The target is the E2 subunit of branched-chain alpha-keto acid dehydrogenase from Blastopirellula, possibly just one domain of it, and the binder is an 84-residue miniprotein. All structures and binding effects described here are computed, and none has been measured.

Target sequence: MSEVRQVPLILPDLGLEDSTLRASMWLVSKGKSVYQGDRLLEVFAGEVTFDVVAPATGILTTKMVDEDDRIEVGQMLGSIVASDERN

Starting binder sequence: DQLVEIRLRVRASRRIENRGRVKREATRRVRRFARRFPIIKGVSVEVGENSVQVRLRIRVSPDSGEEVRYILLRIRDIVLEVLQ

Predicted structure:
């Protein structure tokens, strides 16, 4: 059965609780193919910037935050429809 | 575990004049510090006109947050000392 699954993009905990976290910039357009580990969203944490990466290979189908939005650890930022293709 | 790329920007109070020296010294001191931490998988330093950016590749787990915060604070302090 060739089912695709949704994999959530979750903001990880890096111990930066004293900083306001903000989405800075999406690095990939909605609807584009991504590979596991690709950089998807740049996040500001005060003087620190880090990237949230693709948790799975697939299509980035949903963006749930806009640039400059305040975000929190554990928040769902978007989703990937994982591709389980076999050649 | 997840490999995360973190970019720490440290702003200088004035224009950085000898960027080559700052890059070499900050790189040396940050890498010496980083050797203490197995979770740090990569370090690089770039120096701009008014800031220093340290790029870190860090393997993080649910228990890494306090260690990561300590690392970032110490690296910021190291860079600030180089900029003095």
């Amino acid at each position: 059965m060739s089912e695709v699954r949704q994999v959530p993009l979750i903001l990880p905990d890096l111990g930066l609780e004293d900083s306001t976290l903000r989405a800075s910039m999406w690095l990939v357009s909605k609807g584009k193919s991504v590979y596991q580990g690709d950089r998807l969203l740049e996040v500001f944490a005060g003087e620190v910037t880090f990237d949230v990466v693709a948790p799975a290979t697939g299509i980035l189908t949903t963006k749930m935050v806009d640039e400059d939005d305040r975000i929190e650890v554990g928040q769902m930022l978007g989703s990937i429809v994982a591709s389980d293709e076999r050649n | 575990d997840q490999l995360v790329e973190i970019r720490l920007r440290v702003r200088a109070s004035r224009r950085i004049e000898n960027r080559g020296r700052v890059k070499r010294e900050a790189t040396r001191r940050v890498r010496r510090f980083a050797r203490r931490f197995p979770i740090i998988k990569g370090v690089s330093v770039e120096v701009g006109e008014n800031s220093v950016q340290v790029r870190l590749r860090i393997r993080v787990s649910p228990d890494s947050g306090e260690e990561v915060r300590y690392i970032l604070l110490r690296i910021r302090d190291i860079v600030l000392e180089v900029l003095q």

The site combines a target strand, running from Val48 to Val53, with a loop from Pro12 to Asp18. The target's Arg39, Glu42, Glu47 and Asp51 add charge. The binder's first strand pairs with the target strand through backbone hydrogen bonds, while its second helix lies by the loop. Each trial modifies the baseline, meaning the best design so far.

## Trial 1: position 65

The binder is modified through G65Y, and its predicted affinity falls. The binder's Gly65, in the second helix, grazes the target's Leu14 and Gly15. With tyrosine there, the complex cannot be modelled reliably. A large ring probably lacks room so close to the loop.

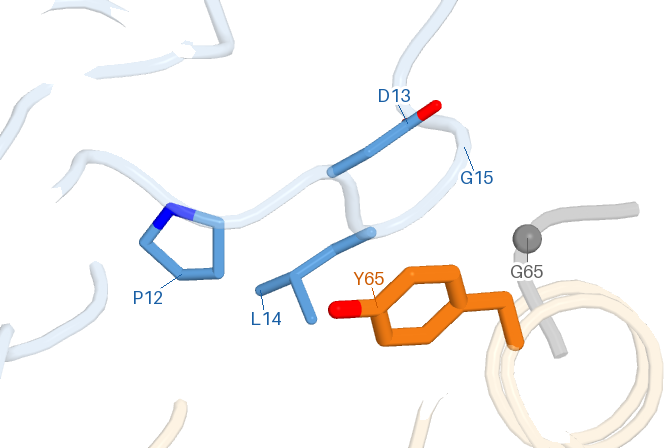
G65Y beside the target's Pro12 to Gly15, with the old side chain in gray, the new one in orange and target residues in blue. These views use one predicted model apiece and draw its polar contacts as dashes; the text counts only contacts that most of the models share.

## Trial 2: position 72

With L72G, predicted binding goes down. The binder's Leu72 rests against the target's Val48, whereas the glycine variant has no dependable placement. Glycine removes a hydrophobic contact and tends to destabilize helices, and either could account for the loss.

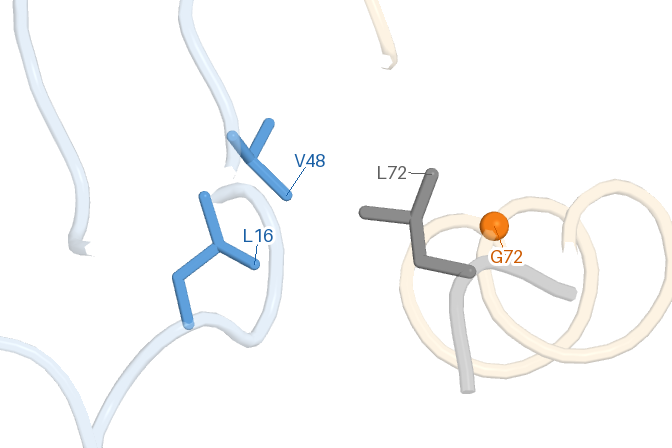
L72G with the target's Leu16 and Val48.

## Trial 3: position 6

Compared with the baseline, the binder carrying I6A gains predicted affinity. Its first-strand Ile6 presses against the target's Leu14 and Phe50, while alanine only brushes these and their neighbors. The binder's Val60 loses Leu14, but its Arg69 now meets the target's Gly15 and its Leu72 meets Leu16. The smaller side chain may let the helix settle against the loop. I6A is carried forward.

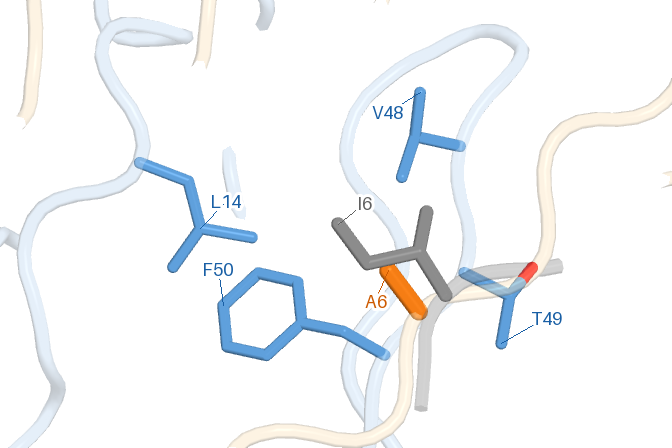
I6A with the target's Leu14, Val48, Thr49 and Phe50.

## Trial 4: position 5

The E5F change seems to help predicted binding. In this baseline, the binder's Glu5 forms a salt bridge with the target's Arg39 but also sits near the negatively charged Asp51. Phenylalanine keeps the backbone hydrogen bond to Asp51 and lies against Arg39 and Val53, and the binder's Val60 regains Leu14. Nonpolar contact and relief from repulsion apparently outweigh the lost salt bridge. E5F joins the baseline.

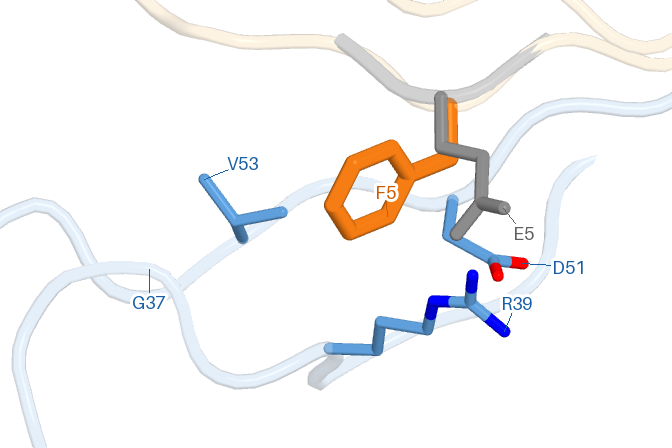
E5F with the target's Arg39, Asp51 and Val53.

## Trial 5: positions 4, 5 and 9

V4M+F5W+R9N on this target is a probable large impairment. In the baseline, the binder's Val4 contacts the target's Pro12, Leu14 and Phe50, Phe5 covers Arg39 and Val53, and Arg9 bonds backbone to backbone with Glu47. The variant gives no trustworthy complex. Bulkier side chains may disturb the strand pairing, but no single change can be blamed.

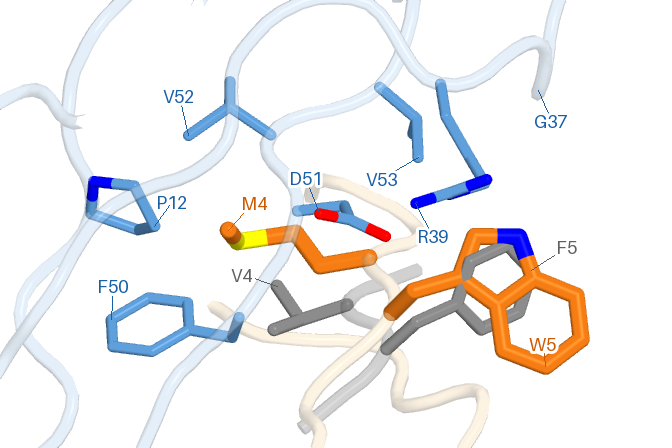
V4M and F5W with the target's Pro12, Arg39, Phe50 and Val53.

## Trial 6: positions 11, 68 and 77

The binder is altered by R11P+V68A+D77S, and its predicted affinity holds about steady. Binder positions 11 and 77 make no lasting target contact before or after. In the second helix, Ala68 reaches the target's Leu14 as Val68 does, so a methyl group seems sufficient there. The baseline is unchanged.

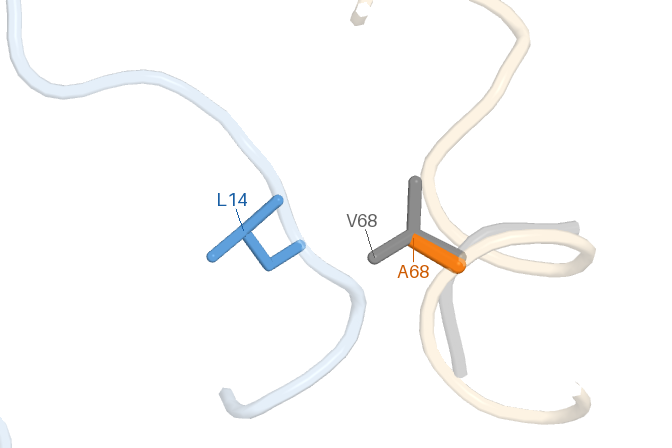
V68A with the target's Leu14.

## Trial 7: positions 68 and 72

With V68A+L72F, predicted binding goes up. The binder's Ala68 retains the contact with the target's Leu14. Where its Leu72 rests on Leu16, Phe72 spans Leu14, Leu16 and Val48, and its Leu8 also gains Val48. The ring plausibly fills this hydrophobic patch better, though the smaller residue a helical turn away may help accommodate it. Both changes are kept.

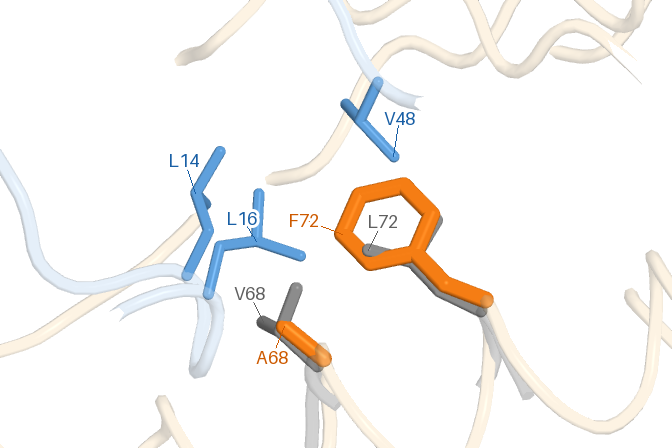
V68A and L72F with the target's Leu14, Leu16 and Val48.

## Trial 8: positions 5 and 7

Relative to the baseline, the binder carrying F5W+R7Y shows a large loss of predicted affinity. Its Arg7, although near the target's Arg39, forms salt bridges with Glu42 and Asp51. Tyrosine keeps the contacts with Thr49 but cannot replace that charge pairing. Trp5 stays on Arg39 and trades Val53 for Asp51. The binder's Val4 also loses Phe50, and its Phe72 loses Leu14, so the cost may be both electrostatic and steric.

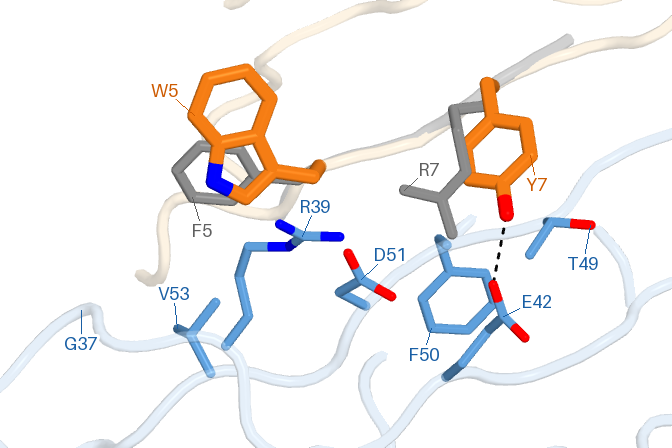
F5W and R7Y with the target's Arg39, Glu42, Thr49, Asp51 and Val53.

## Trial 9: positions 2 and 7

The Q2W+R7F change appears to hurt predicted binding badly. The binder's Gln2 normally lies against the target's Pro12, and its Arg7 pairs with Glu42 and Asp51. The variant's position on the target is uncertain. An uncharged ring again replaces arginine beside acidic residues, though the bulky Trp2 could also be responsible.

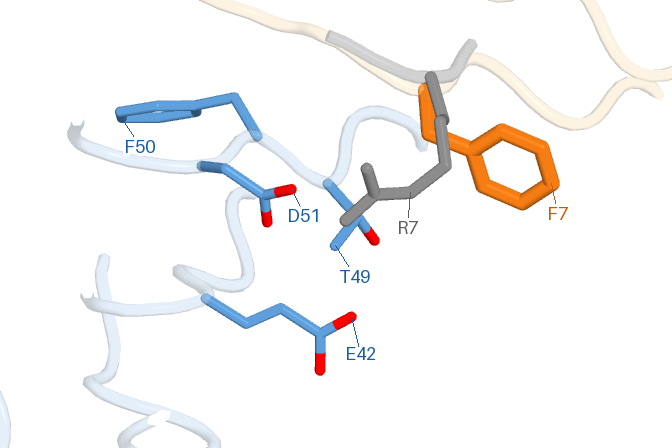
R7F, overlaid on the baseline's pose, with the target's Glu42, Thr49, Phe50 and Asp51.

## Trial 10: positions 5, 7 and 69

F5L+R7K+R69K is a probable impairment. The binder's Leu5 keeps the partners of Phe5, and Lys69 keeps those of Arg69, including the salt bridge to the target's Asp18. Lys7 retains only its backbone bond to Thr49, losing the side-chain contact there and the bridges to Glu42 and Asp51. Arginine's broad, forked tip may matter beyond its charge, although this trial does not isolate it.

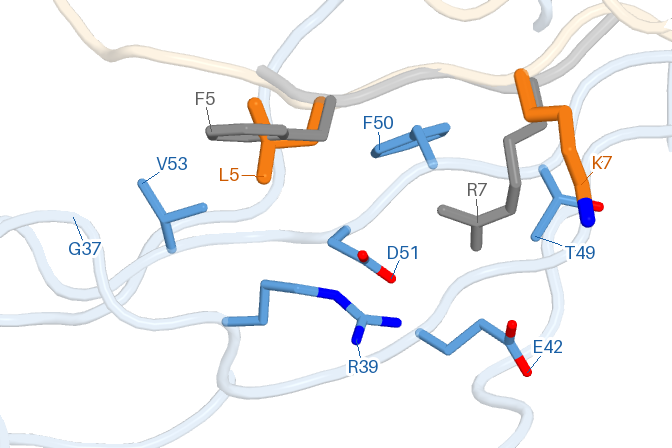
F5L and R7K with the target's Arg39, Glu42, Thr49, Asp51 and Val53.

## Trial 11: positions 4 and 72

The binder is modified through V4E+F72W, and its predicted affinity falls sharply. Its Val4 sits among the target's Pro12, Leu14 and Phe50, whereas glutamate only skims Pro12 and the strand around Asp51. Trp72 keeps Leu16 and Val48 but swaps nonpolar contact with Leu14 for a hydrogen bond to that residue's backbone. The binder's Gln2 shifts from Pro12 to Val53, and its Ala6 gains Phe50. A charge in a hydrophobic spot is a likely cost, but the larger ring may contribute.

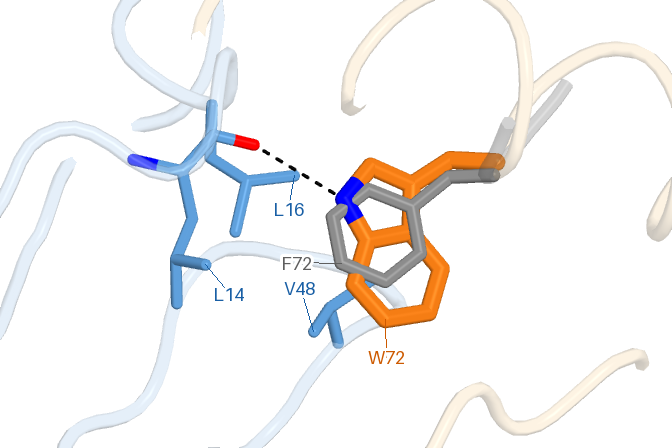
F72W with the target's Leu14, Leu16 and Val48.

## Trial 12: position 65

With G65Y on the present baseline, predicted binding goes down steeply. The binder's Gly65 lies just within reach of the target's Asp13, Leu14 and Gly15, and tyrosine again leaves the complex poorly defined. A loss in both backgrounds supports the inference that space here is tight.

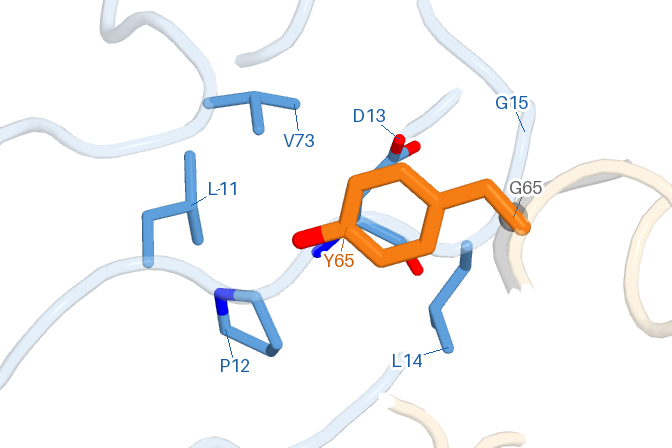
G65Y, overlaid on the baseline's pose, with the target's Leu11 to Gly15 and Val73.

## Trial 13: position 69

Against the baseline, the binder carrying R69I loses predicted affinity. Isoleucine preserves the contact that the binder's Arg69 makes with the target's Gly15, but gives up the salt bridge to Asp18. With no other change involved, this is good evidence that the helix benefits from a positive charge here.

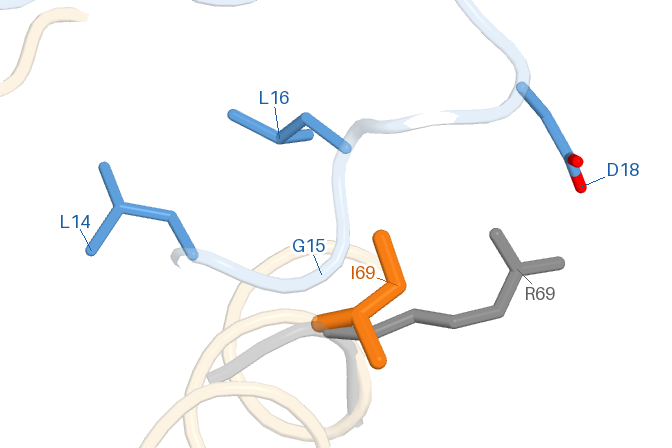
R69I with the target's Leu14, Gly15, Leu16 and Asp18.

## Trial 14: position 6

The A6V change seems to do little to predicted binding. Valine turns the light touch of the binder's Ala6 into firm contact with the target's Phe50, and the binder's Arg11 gains a salt bridge to Glu47. However, its Leu8 loses Glu47 and Val48, and its Phe72 loses Val48. These shifts appear to cancel, and the baseline keeps alanine.

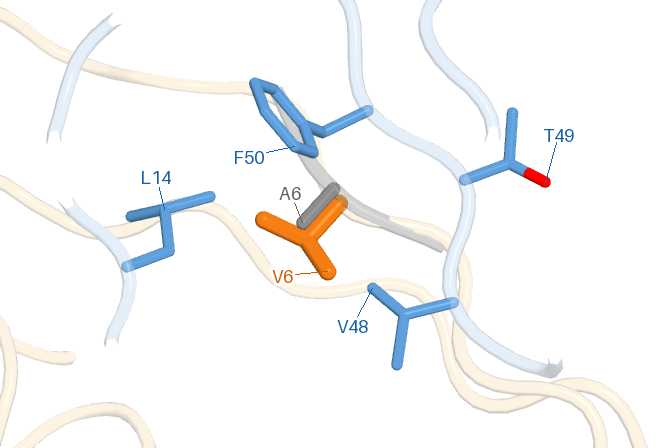
A6V with the target's Leu14, Val48, Thr49 and Phe50.

## Trial 15: position 6

A6M is a probable large impairment. Methionine contacts the target's Leu14, Val48 and Phe50 more fully than the binder's Ala6 does, while the binder's Leu8 loses Val48. Together with the isoleucine and valine results, this suggests a size limit, beyond which added contact comes at the expense of the surrounding fit.

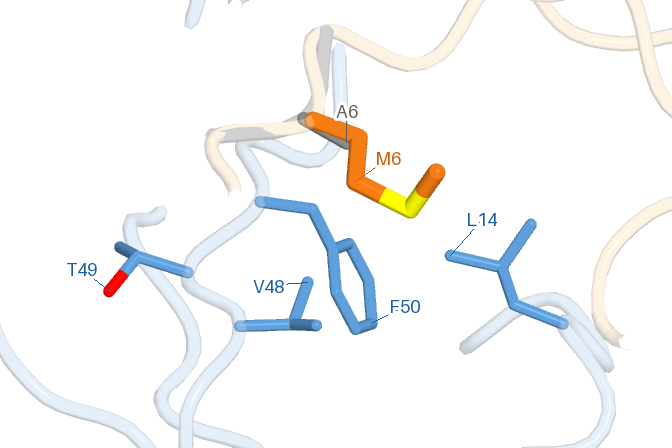
A6M with the target's Leu14, Val48, Thr49 and Phe50.

## Trial 16: positions 3 and 8

The binder is altered by L3K+L8A, and its predicted affinity drops markedly. In the baseline, its Leu3 is only in glancing contact with the target's Val53, while Leu8 leans on Glu47 and Val48. No reliable binding arrangement emerges for the variant. Removing these leucines could weaken the interface or the binder's own fold, and their effects cannot be separated.

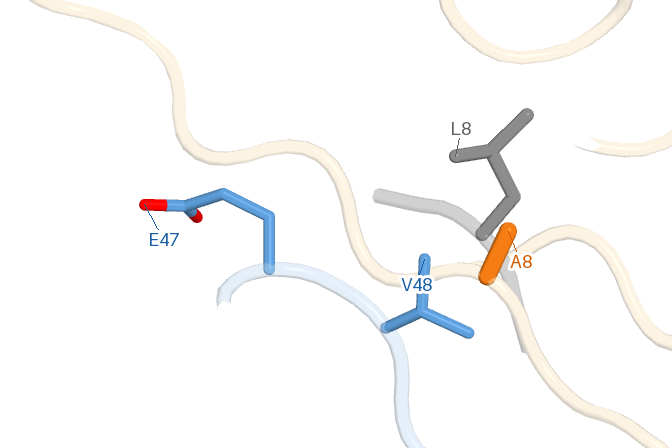
L8A with the target's Glu47 and Val48.

## Trial 17: positions 3, 72 and 76

With L3N+F72Y+R76F, predicted binding goes far down. The binder's Leu3 grazes the target's Val53, Phe72 covers Leu14, Leu16 and Val48, and Arg76 forms a salt bridge with Glu47. The variant cannot be placed with confidence. A hydroxyl in the hydrophobic patch, the missing charge and a poorer strand former at position 3 are all possible causes.

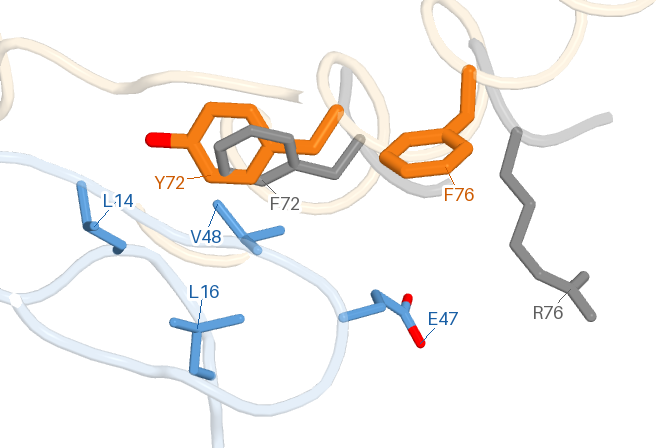
F72Y and R76F with the target's Leu14, Leu16, Glu47 and Val48.

## Trial 18: position 53

Compared with the baseline, the binder carrying Q53D shows essentially no change in predicted affinity. This third-strand binder position has no stable target contact with either side chain. The binder's Arg7 gains a hydrogen bond to the target's Thr49 but loses its nonpolar contact there and its salt bridges to Glu42 and Asp51. Those bridges are therefore not always essential in the predictions. The change is not kept.

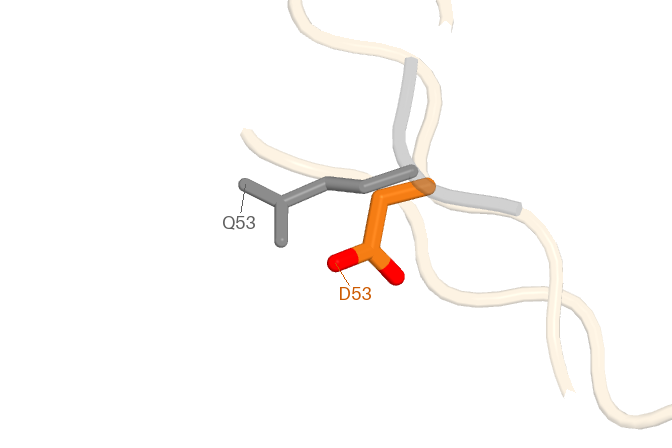
Q53D, with no target residue near enough to be drawn.

## Trial 19: positions 6, 23 and 58

The A6V+K23R+I58M change seems to help predicted binding. As before, the binder's Val6 meets the target's Phe50 and its Arg11 pairs with Glu47, while Leu8 loses Glu47 and Val48 and Phe72 loses Val48. Binder positions 23, in the first helix, and 58, in the third strand, have no persistent target contact before or after. Since A6V alone is neutral, the contacts do not explain the gain, which may arise within the binder's fold. All three changes are kept.

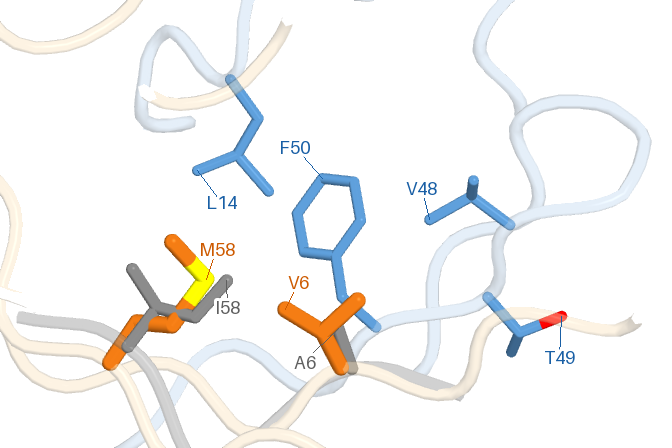
A6V and I58M with the target's Leu14, Val48, Thr49 and Phe50.

## The resulting design

The design from trial 19 is the best overall. It carries E5F+I6V+K23R+I58M+V68A+L72F relative to the start, is predicted to bind far better, and has a confidently modelled interface.

Final binder sequence: DQLVFVRLRVRASRRIENRGRVRREATRRVRRFARRFPIIKGVSVEVGENSVQVRLRMRVSPDSGEEARYIFLRIRDIVLEVLQ

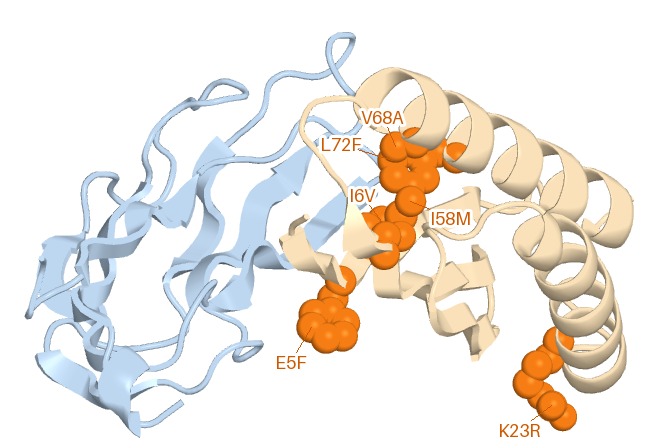
The final complex, with the target in pale blue, the binder in pale orange and side chains that differ from the start as orange spheres.

## What this target wants

The predictions favor a binder strand whose positions 5, 7 and 9 pair with the backbone of the target's Asp51, Thr49 and Glu47. Along that strand, they favor phenylalanine at 5 over the target's Arg39 and Val53, and a small residue, alanine or valine, at 6 beside Phe50. Valine at 4 by Pro12 and arginine at 7 facing Glu42 and Asp51 are worth retaining, although their replacements are tested only alongside other changes. In the final model, the binder's Gln2 also bonds to the backbone of the target's Ile10, and its Arg11 pairs with Glu47.

Against the target's loop, the predictions favor phenylalanine at binder position 72 on Leu14 and Leu16, with the binder's Ala68 and Val60 also meeting Leu14. They favor glycine at 65 and a positive charge at 69 for the target's Asp18.

The clearest things to avoid in the binder are tyrosine at 65, isoleucine or methionine at 6, glycine at 72 and an uncharged replacement at 69. Combined changes also argue, less directly, against glutamate at 4, tryptophan at 5, aromatic rings at 7, alanine at 8, and tryptophan or tyrosine at 72.